# Mutating a nanobody against a HIRAN domain-containing protein

The surface that this nanobody covered on its target, a HIRAN domain-containing protein from Gordonibacter sp., combined a hydrophobic patch on β-strands with acidic and aromatic side chains from nearby loops and helices.

Target sequence: MYEPSKHYATFNIRGMQFSESALVVGSLKVGDKLKLVPEFDNPFDSQAIAVYTGKTRLGYVPREMNELLSMFLYYGYEDAFTCRILAIDLTEHPAKQITAAIYIKDARKK

Starting nanobody: DVQLQESGGGLVQAGGSLRLSCAASGSISDFINMGWWRQAPGKEREFVARIDNKGKTILADSVKGRFTISIDSAENTLALQMNRLKPEDTAVYYCFAWLDRRYWGQGTQVTVSS

Predicted starting complex, target first:
Amino acid sequence: MYEPSKHYATFNIRGMQFSESALVVGSLKVGDKLKLVPEFDNPFDSQAIAVYTGKTRLGYVPREMNELLSMFLYYGYEDAFTCRILAIDLTEHPAKQITAAIYIKDARKK
Amino acid sequence: DVQLQESGGGLVQAGGSLRLSCAASGSISDFINMGWWRQAPGKEREFVARIDNKGKTILADSVKGRFTISIDSAENTLALQMNRLKPEDTAVYYCFAWLDRRYWGQGTQVTVSS
């Protein structure tokens, strides 16, 4: 469960035209959970974070957001974050077709 | 949720070979990727090799040409073939897999004597 005050960032998924996103975009729905998968071995950007639905890479988190997020993912804090689709408009340019948000889990005791 | 168990470590003379295996409790066809990291005494854990769900492999520069990573779908195992081993390859080798998060095995010791 999350609340608006735990929002971390909202972004458009980048690089969708270079992935297999076309195979799955027709089945995506607003609210779908996405996976943030770091690519520490990426020769072009060791801070790159891929965005997945199931086993299919949709694209990437924008580079300008990656420094802090990649550090937490490198050190194993994957469970601190959730990522969900906020909006889908497949009539837009690929760089604007899918809007996603990252939230920080509330790990405080209730 | 996912359990990973490494095997195949041991003591080997420099120039020798070892093959590490990693057995997974879940179907490896469901993973986004799998691979190996290693940790030498007093050093940070470092990347060795990764294989993704399309079979594309990436190896660290220090092991390219000597190590090969592969998946055996029938056996549901990940393997690391290590050839021309050097003393600096001495480390605990950890299997990892990415499903909903990253999972680690317990590690297997590889010791390369000069």
């Amino acid at each position: 469960m999350y609340e608006p005050s735990k929002h971390y960032a909202t972004f458009n998924i980048r690089g969708m035209q270079f992935s297999e996103s076309a195979l799955v975009v027709g089945s995506l729905k607003v609210g779908d959970k996405l996976k943030l998968v770091p690519e520490f071995d990426n020769p072009f950007d060791s801070q790159a974070i891929a965005v997945y639905t199931g086993k299919t890479r949709l694209g990437y988190v924008p580079r300008e957001m990656n420094e802090l997020l990649s550090m937490f993912l490198y050190y194993g804090y994957e469970d601190a974050f959730t990522c969900r689709i906020l909006a889908i408009d497949l009539t837009e340019h690929p760089a604007k077709q899918i809007t996603a948000a990252i939230y920080i889990k509330d790990a405080r005791k209730k | 949720d996912v359990q990973l168990q490494e095997s195949g470590g041991g003591l080997v003379q420099a120039g020798g070979s070892l093959r590490l295996s990693c057995a997974a409790s879940g179907s490896i066809s469901d993973f986004i990727n799998m691979g190996w990291w290693r940790q030498a005494p007093g050093k940070e854990r470092e990347f060795v090799a990764r294989i993704d769900n399309k079979g594309k492999t990436i190896l660290a520069d220090s092991v390219k040409g000597r190590f090969t990573i592969s998946i055996d779908s029938a056996e549901n195992t990940l393997a690391l073939q290590m050839n021309r081993l050097k003393p600096e390859d001495t480390a605990v080798y950890y299997c990892f897999a990415w499903l909903d998060r990253r999972y680690w095995g317990q590690g297997t010791q590889v010791t390369v004597s000069s």

All structures and changes in binding were predicted by computer, and none was measured. Numbering is sequential along each chain and follows no antibody scheme.

Initially, nanobody Ile32 and Trp98 lay against the strand patch around target Val37, while nanobody Phe47, Arg50 and Ile58 surrounded Asp41 in a target loop. Each mutant was made from and compared with the parent, the best design up to that point.

## Arg102→Leu

Arg102→Leu in CDR3 was predicted to impair binding severely. The arginine had formed a salt bridge with target Glu78 and hydrogen bonds to the backbone of Leu73 and Tyr74. A leucine side chain can make neither kind of contact, and the mutant could not be placed reliably on the target.

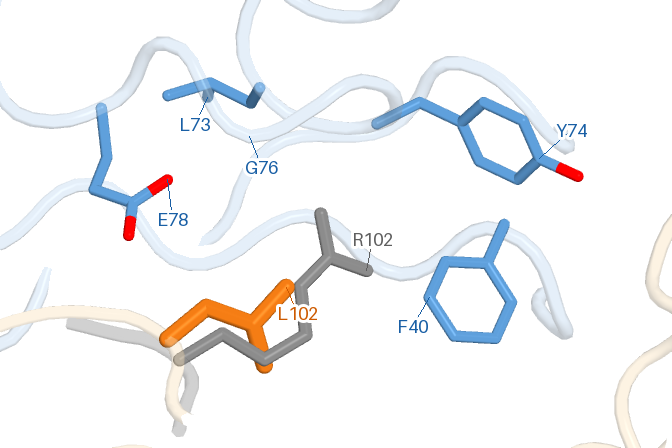
Arg102→Leu near target Phe40, Leu73, Tyr74 and Glu78, with the old side chain gray, the new one orange and target residues blue. Throughout, dashed lines are the polar contacts of just the one model drawn; the text follows the consensus of the predictions, so the two can differ.

## Lys54→Leu and Trp98→Val

With Lys54→Leu in CDR2 and Trp98→Val in CDR3, predicted binding was greatly reduced. Lys54 had paired with target Glu20, and Trp98 had covered target Val37, Pro38 and Glu78. No convincing complex emerged, and the lost charge, the lost ring or both could have been responsible.

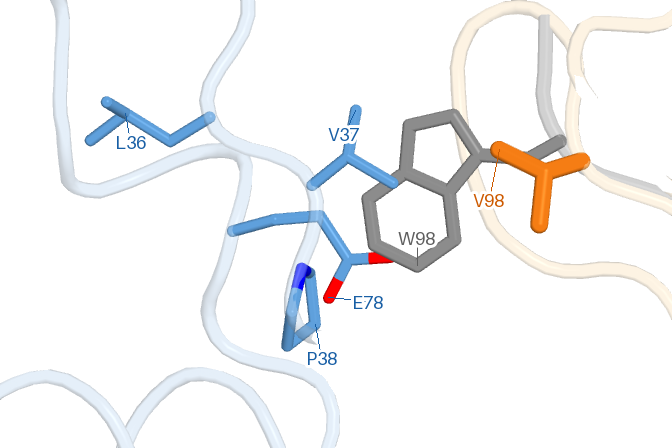
Trp98→Val beside target Val37, Pro38 and Glu78.

## Trp98→Asn

The Trp98→Asn mutant was expected to be a much weaker binder. Its position on the target was uncertain, probably because a small polar amide could not replace a broad ring over target Val37 and Pro38.

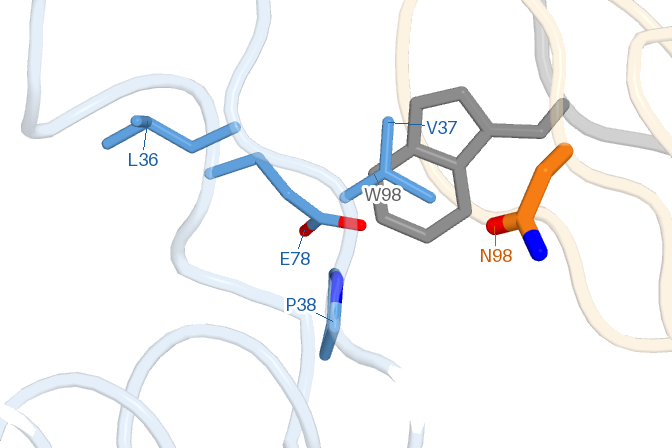
Trp98→Asn beside target Val37, Pro38 and Glu78.

## Asn33→Gly and Asp52→Asn

Together, Asn33→Gly in CDR1 and Asp52→Asn in CDR2 sharply reduced predicted binding. Asn33 had only grazed target Val37, and Asp52 had no consistent partner on the target, yet the mutant had no well-defined binding mode. The contacts did not explain this loss.

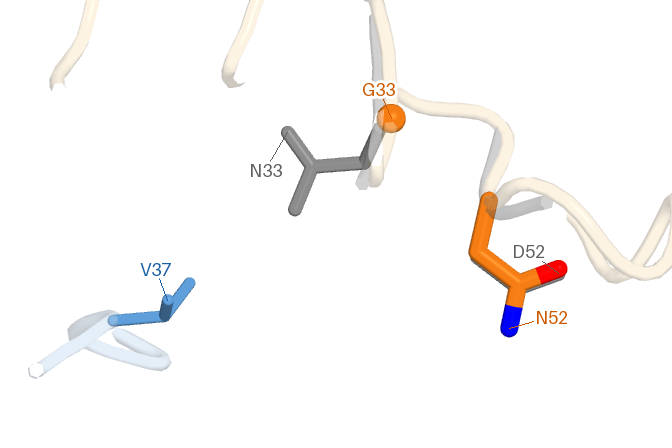
Asn33→Gly and Asp52→Asn near target Val37, with the mutant superimposed on the parent's pose.

## Ile58→Arg

Ile58→Arg in CDR2 was predicted to improve binding. Isoleucine had simply rested against target Asp41. Arginine kept that contact, added a salt bridge to it and reached Pro43, while nanobody Arg50 also came to pack against Asp41. A long, positive side chain appeared to suit this acidic loop, and the mutant became the parent.

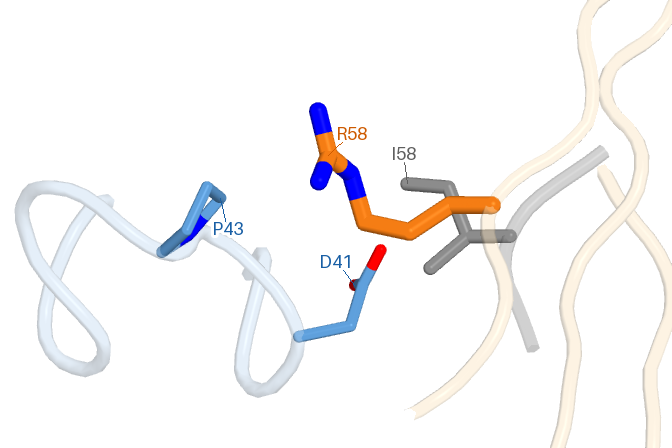
Ile58→Arg beside target Asp41 and Pro43.

## Asn33→Ile

Predicted binding fell steeply with Asn33→Ile. Both side chains only brushed target Val37, but neighboring nanobody Ile32 lost its packing on that residue. The branched replacement may have disturbed the shape of CDR1.

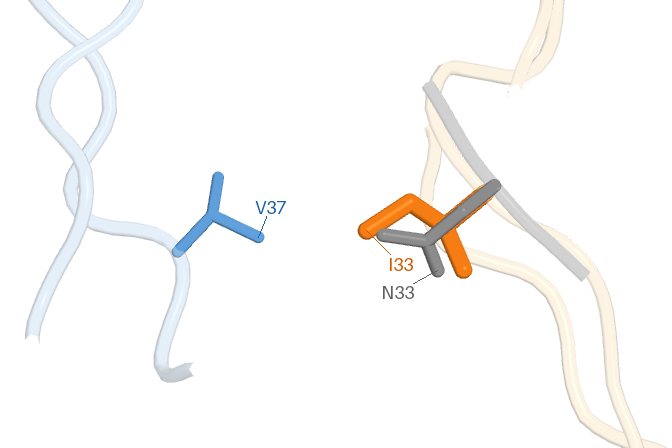
Asn33→Ile near target Val37.

## Arg58→Leu

The Arg58→Leu mutant was expected to be a weaker binder. Leucine still touched target Asp41 but gave up the salt bridge and the Pro43 contact, suggesting that hydrophobic bulk was no substitute for charge and reach. Hydrogen bonds from nanobody Arg45 and Arg102 to target Tyr74 also disappeared.

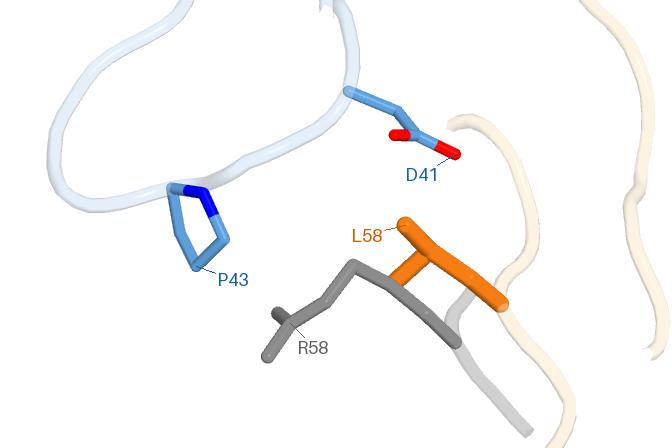
Arg58→Leu beside target Asp41 and Pro43.

## Ile32→His

Ile32→His in CDR1 was predicted to impair binding greatly. Isoleucine had nestled against target Val37 and Tyr52, and without it no dependable complex was found. The flat, more polar imidazole probably matched this hydrophobic surface poorly.

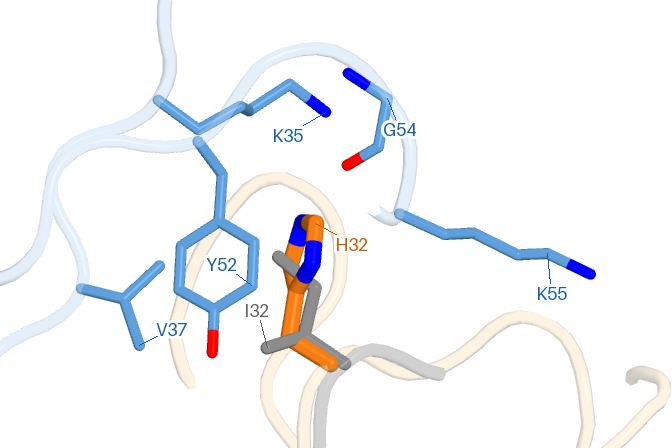
Ile32→His near target Lys35, Val37 and Tyr52.

## Arg102→Asn

Arg102→Asn reduced predicted binding. The short, neutral asparagine scarcely reached target Glu78, losing the salt bridge and the hydrogen bonds to the Leu73 and Tyr74 backbone. Nanobody Arg101 also stopped packing against target Asp79, so the effect seemed to spread along CDR3.

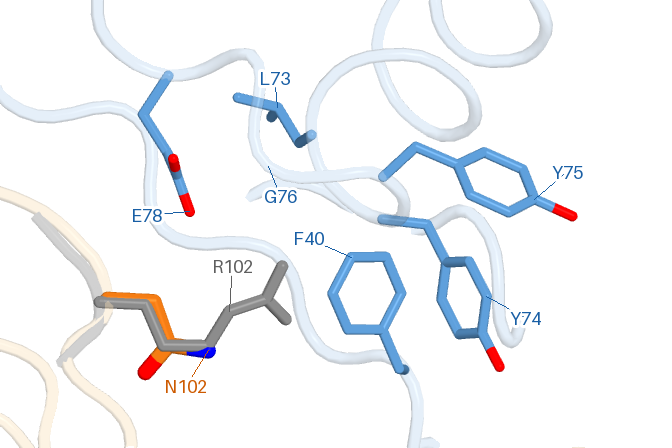
Arg102→Asn near target Phe40, Leu73, Tyr74 and Glu78.

## Arg50→Lys and Trp98→Phe

The mutant combining Arg50→Lys in CDR2 with Trp98→Phe was expected to be a stronger binder. Lysine preserved the packing and salt bridge at target Asp41, and phenylalanine still covered target Val37 and Pro38, though not Glu78. Nanobody Arg102 gained contact with target Phe40 and lost its hydrogen bond to Leu73.

Each mutation kept the original chemistry in a smaller side chain, which may have allowed a better fit, but neither could be credited separately. Both joined Arg58 in the new parent.

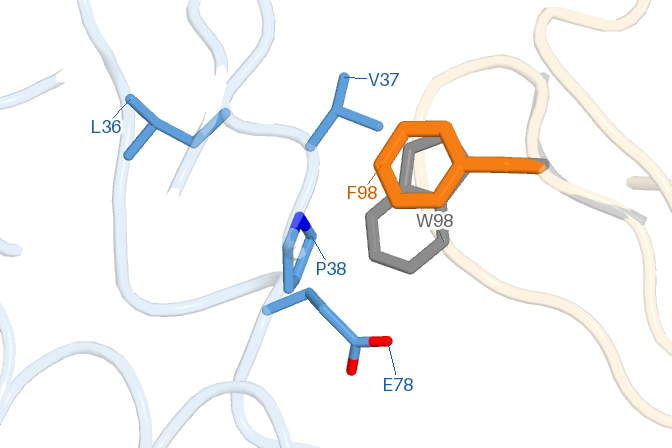
Trp98→Phe beside target Val37, Pro38 and Glu78.

## Asp30→Trp and Asp100→Tyr

Predicted binding was much reduced by Asp30→Trp in CDR1 together with Asp100→Tyr in CDR3. Before and after, these positions made only glancing contact with target Lys55 and Lys35, respectively, and nanobody Arg101 lost its packing against target Asp79. The rings added no real packing, while the aspartates may have offered longer-range attraction to the lysines.

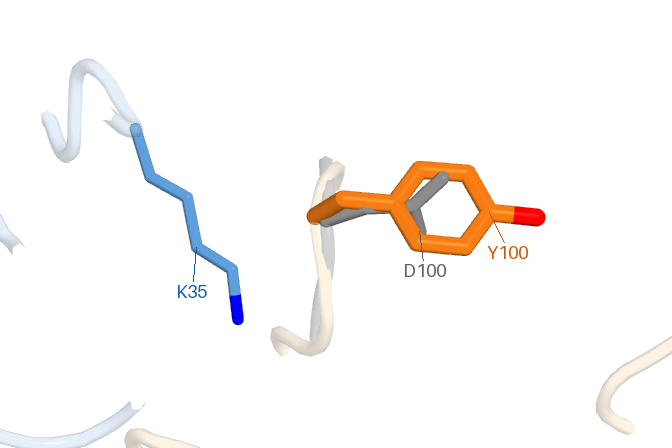
Asp100→Tyr near target Lys35.

## Phe98→Glu

Phe98→Glu was predicted to impair binding. The nanobody adopted a different pose, in which residue 98 left target Val37 and Pro38 and formed a salt bridge with target Arg57. A carboxylate is costly to bury on a nonpolar surface, and the new ion pair apparently did not repay the lost packing.

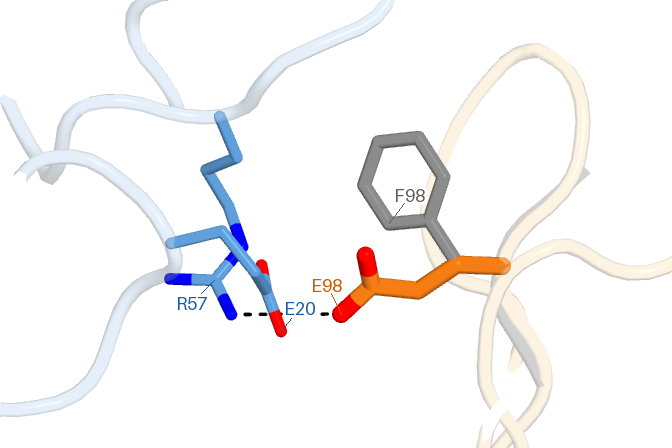
Phe98→Glu near target Glu20 and Arg57, with the parent superimposed on the new pose.

## Arg58→Leu in the Lys50, Phe98 parent

In this parent, Arg58→Leu greatly reduced predicted binding. Here arginine had hydrogen-bonded to the backbone of target Asp41, in addition to its salt bridge and its contact with Pro43. Leucine retained only packing against Asp41, and the extra lost bond may help explain the heavier penalty.

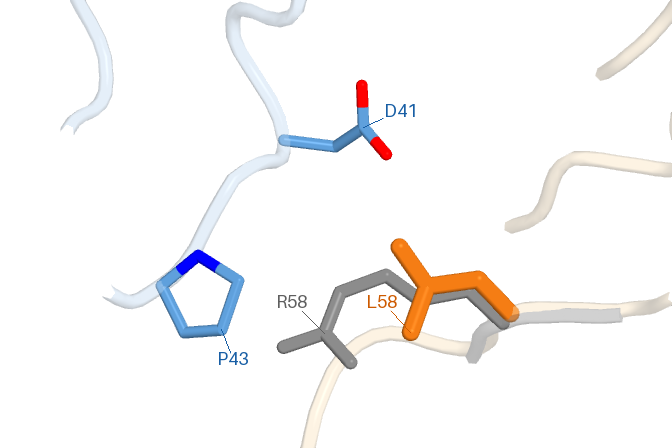
Arg58→Leu beside target Asp41 and Pro43.

## Arg102→Trp

The Arg102→Trp mutant was expected to be a far weaker binder. In this parent, the arginine's steady contact was with target Phe40. Although tryptophan can pack against aromatic rings, no reliable complex resulted, suggesting that the site needed arginine's charge or flexible reach.

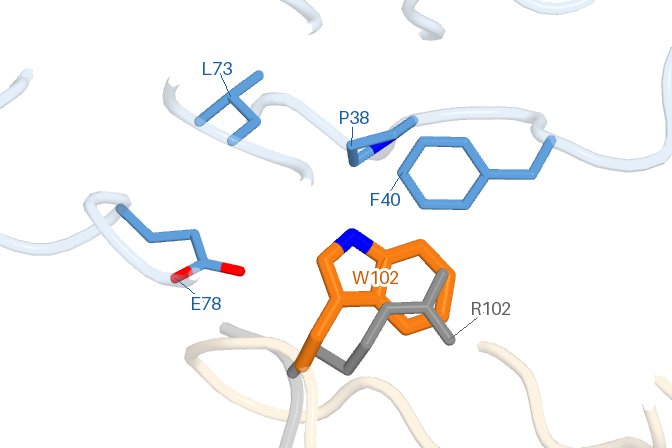
Arg102→Trp near target Pro38, Phe40, Leu73 and Glu78.

## Lys54→Asn and Arg58→Gln

Combining Lys54→Asn with Arg58→Gln was predicted to impair binding severely. Asn54 lost the salt bridge to target Glu20. Gln58 kept the packing and backbone hydrogen bond at target Asp41, but not the salt bridge or the Pro43 contact. Nanobody Arg102 regained its bonds to target Leu73 and Glu78, which apparently could not offset the loss of positive charge from CDR2.

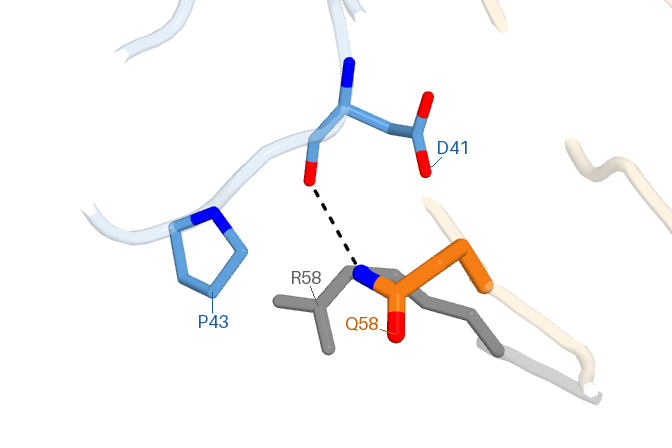
Arg58→Gln beside target Asp41 and Pro43.

## Asn33→Leu and Lys50→Arg

With Asn33→Leu and Lys50→Arg, predicted binding dropped sharply. Arg50 held target Asp41 as lysine had, and residue 33 still only skimmed target Val37. However, nanobody Ile32 shifted from Val37 to target Lys35, and framework Trp37 lost contact with target Tyr74. The disturbance of Ile32 echoed Asn33→Ile, although the reversion at position 50 may also have contributed.

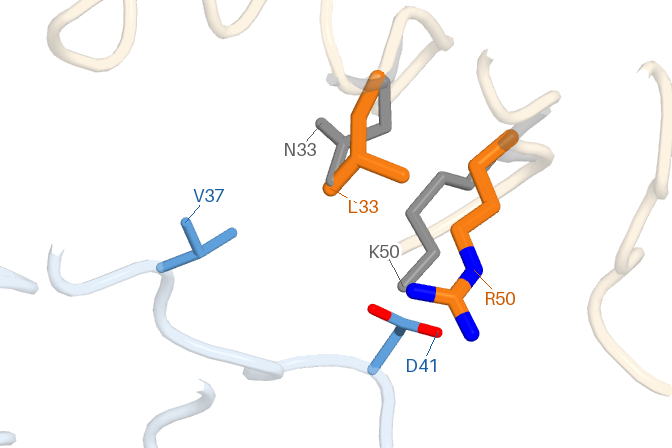
Lys50→Arg and Asn33→Leu near target Val37 and Asp41.

## Asn53→Tyr and Arg58→Phe

The CDR2 mutant carrying Asn53→Tyr and Arg58→Phe was expected to be a much weaker binder. Asn53 had hydrogen-bonded to the backbone of target Lys55, and Arg58 had held the Asp41 loop. With bulky rings replacing both polar groups, the nanobody had no clear placement, and the two effects could not be separated.

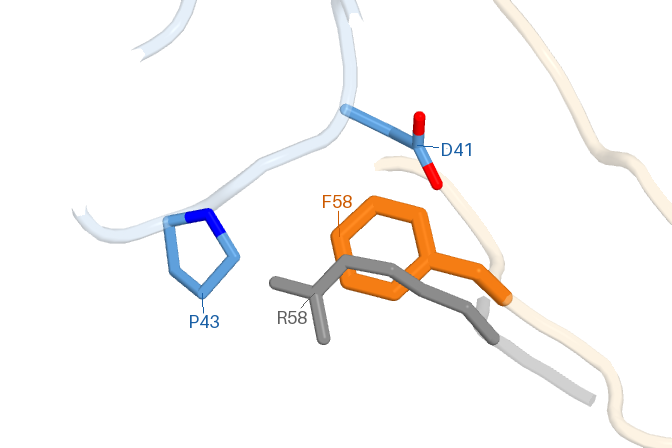
Arg58→Phe beside target Asp41 and Pro43.

## The resulting nanobody

The best design carried Arg50→Lys, Ile58→Arg and Trp98→Phe. It was expected to be a much stronger binder than the starting nanobody, although its interface was modelled with only moderate confidence.

Final sequence: DVQLQESGGGLVQAGGSLRLSCAASGSISDFINMGWWRQAPGKEREFVAKIDNKGKTRLADSVKGRFTISIDSAENTLALQMNRLKPEDTAVYYCFAFLDRRYWGQGTQVTVSS

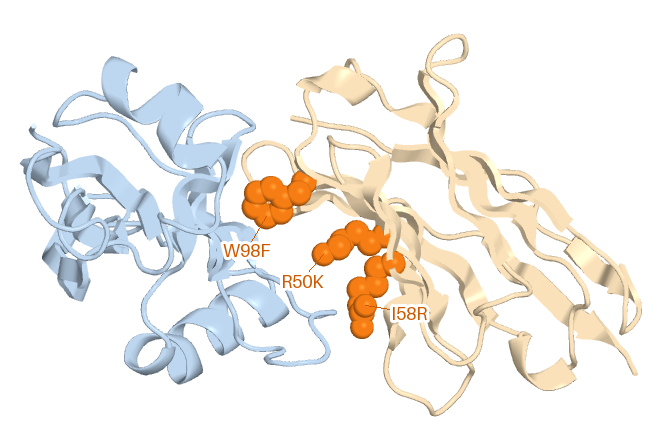
The final complex, with the target pale blue, the nanobody pale orange and the mutated side chains Lys50, Arg58 and Phe98 as orange spheres.

## What this target wants from a binder

The predictions favored positive side chains facing the target's acids: nanobody Lys50 and Arg58 at target Asp41, Arg101 at Glu78 and Asp79, and probably Lys54 at Glu20, although Lys54 was never mutated alone. At nanobody position 102, finally beside target Phe40, arginine outperformed leucine, asparagine and tryptophan.

On the strand patch, they favored hydrophobic cover, with nanobody Ile32 against target Val37 and Tyr52 and an aromatic residue 98 over Val37 and Pro38. Framework Trp37 and Phe47 added packing, while nanobody Ser29, Asn53 and Leu99 supplied hydrogen bonds.

The changes to avoid were removing these positive charges, placing polar groups on the hydrophobic patch and adding bulk at marginal contacts. Nanobody Asn33 was best left alone despite hardly meeting the target, possibly because it helped keep Ile32 in place.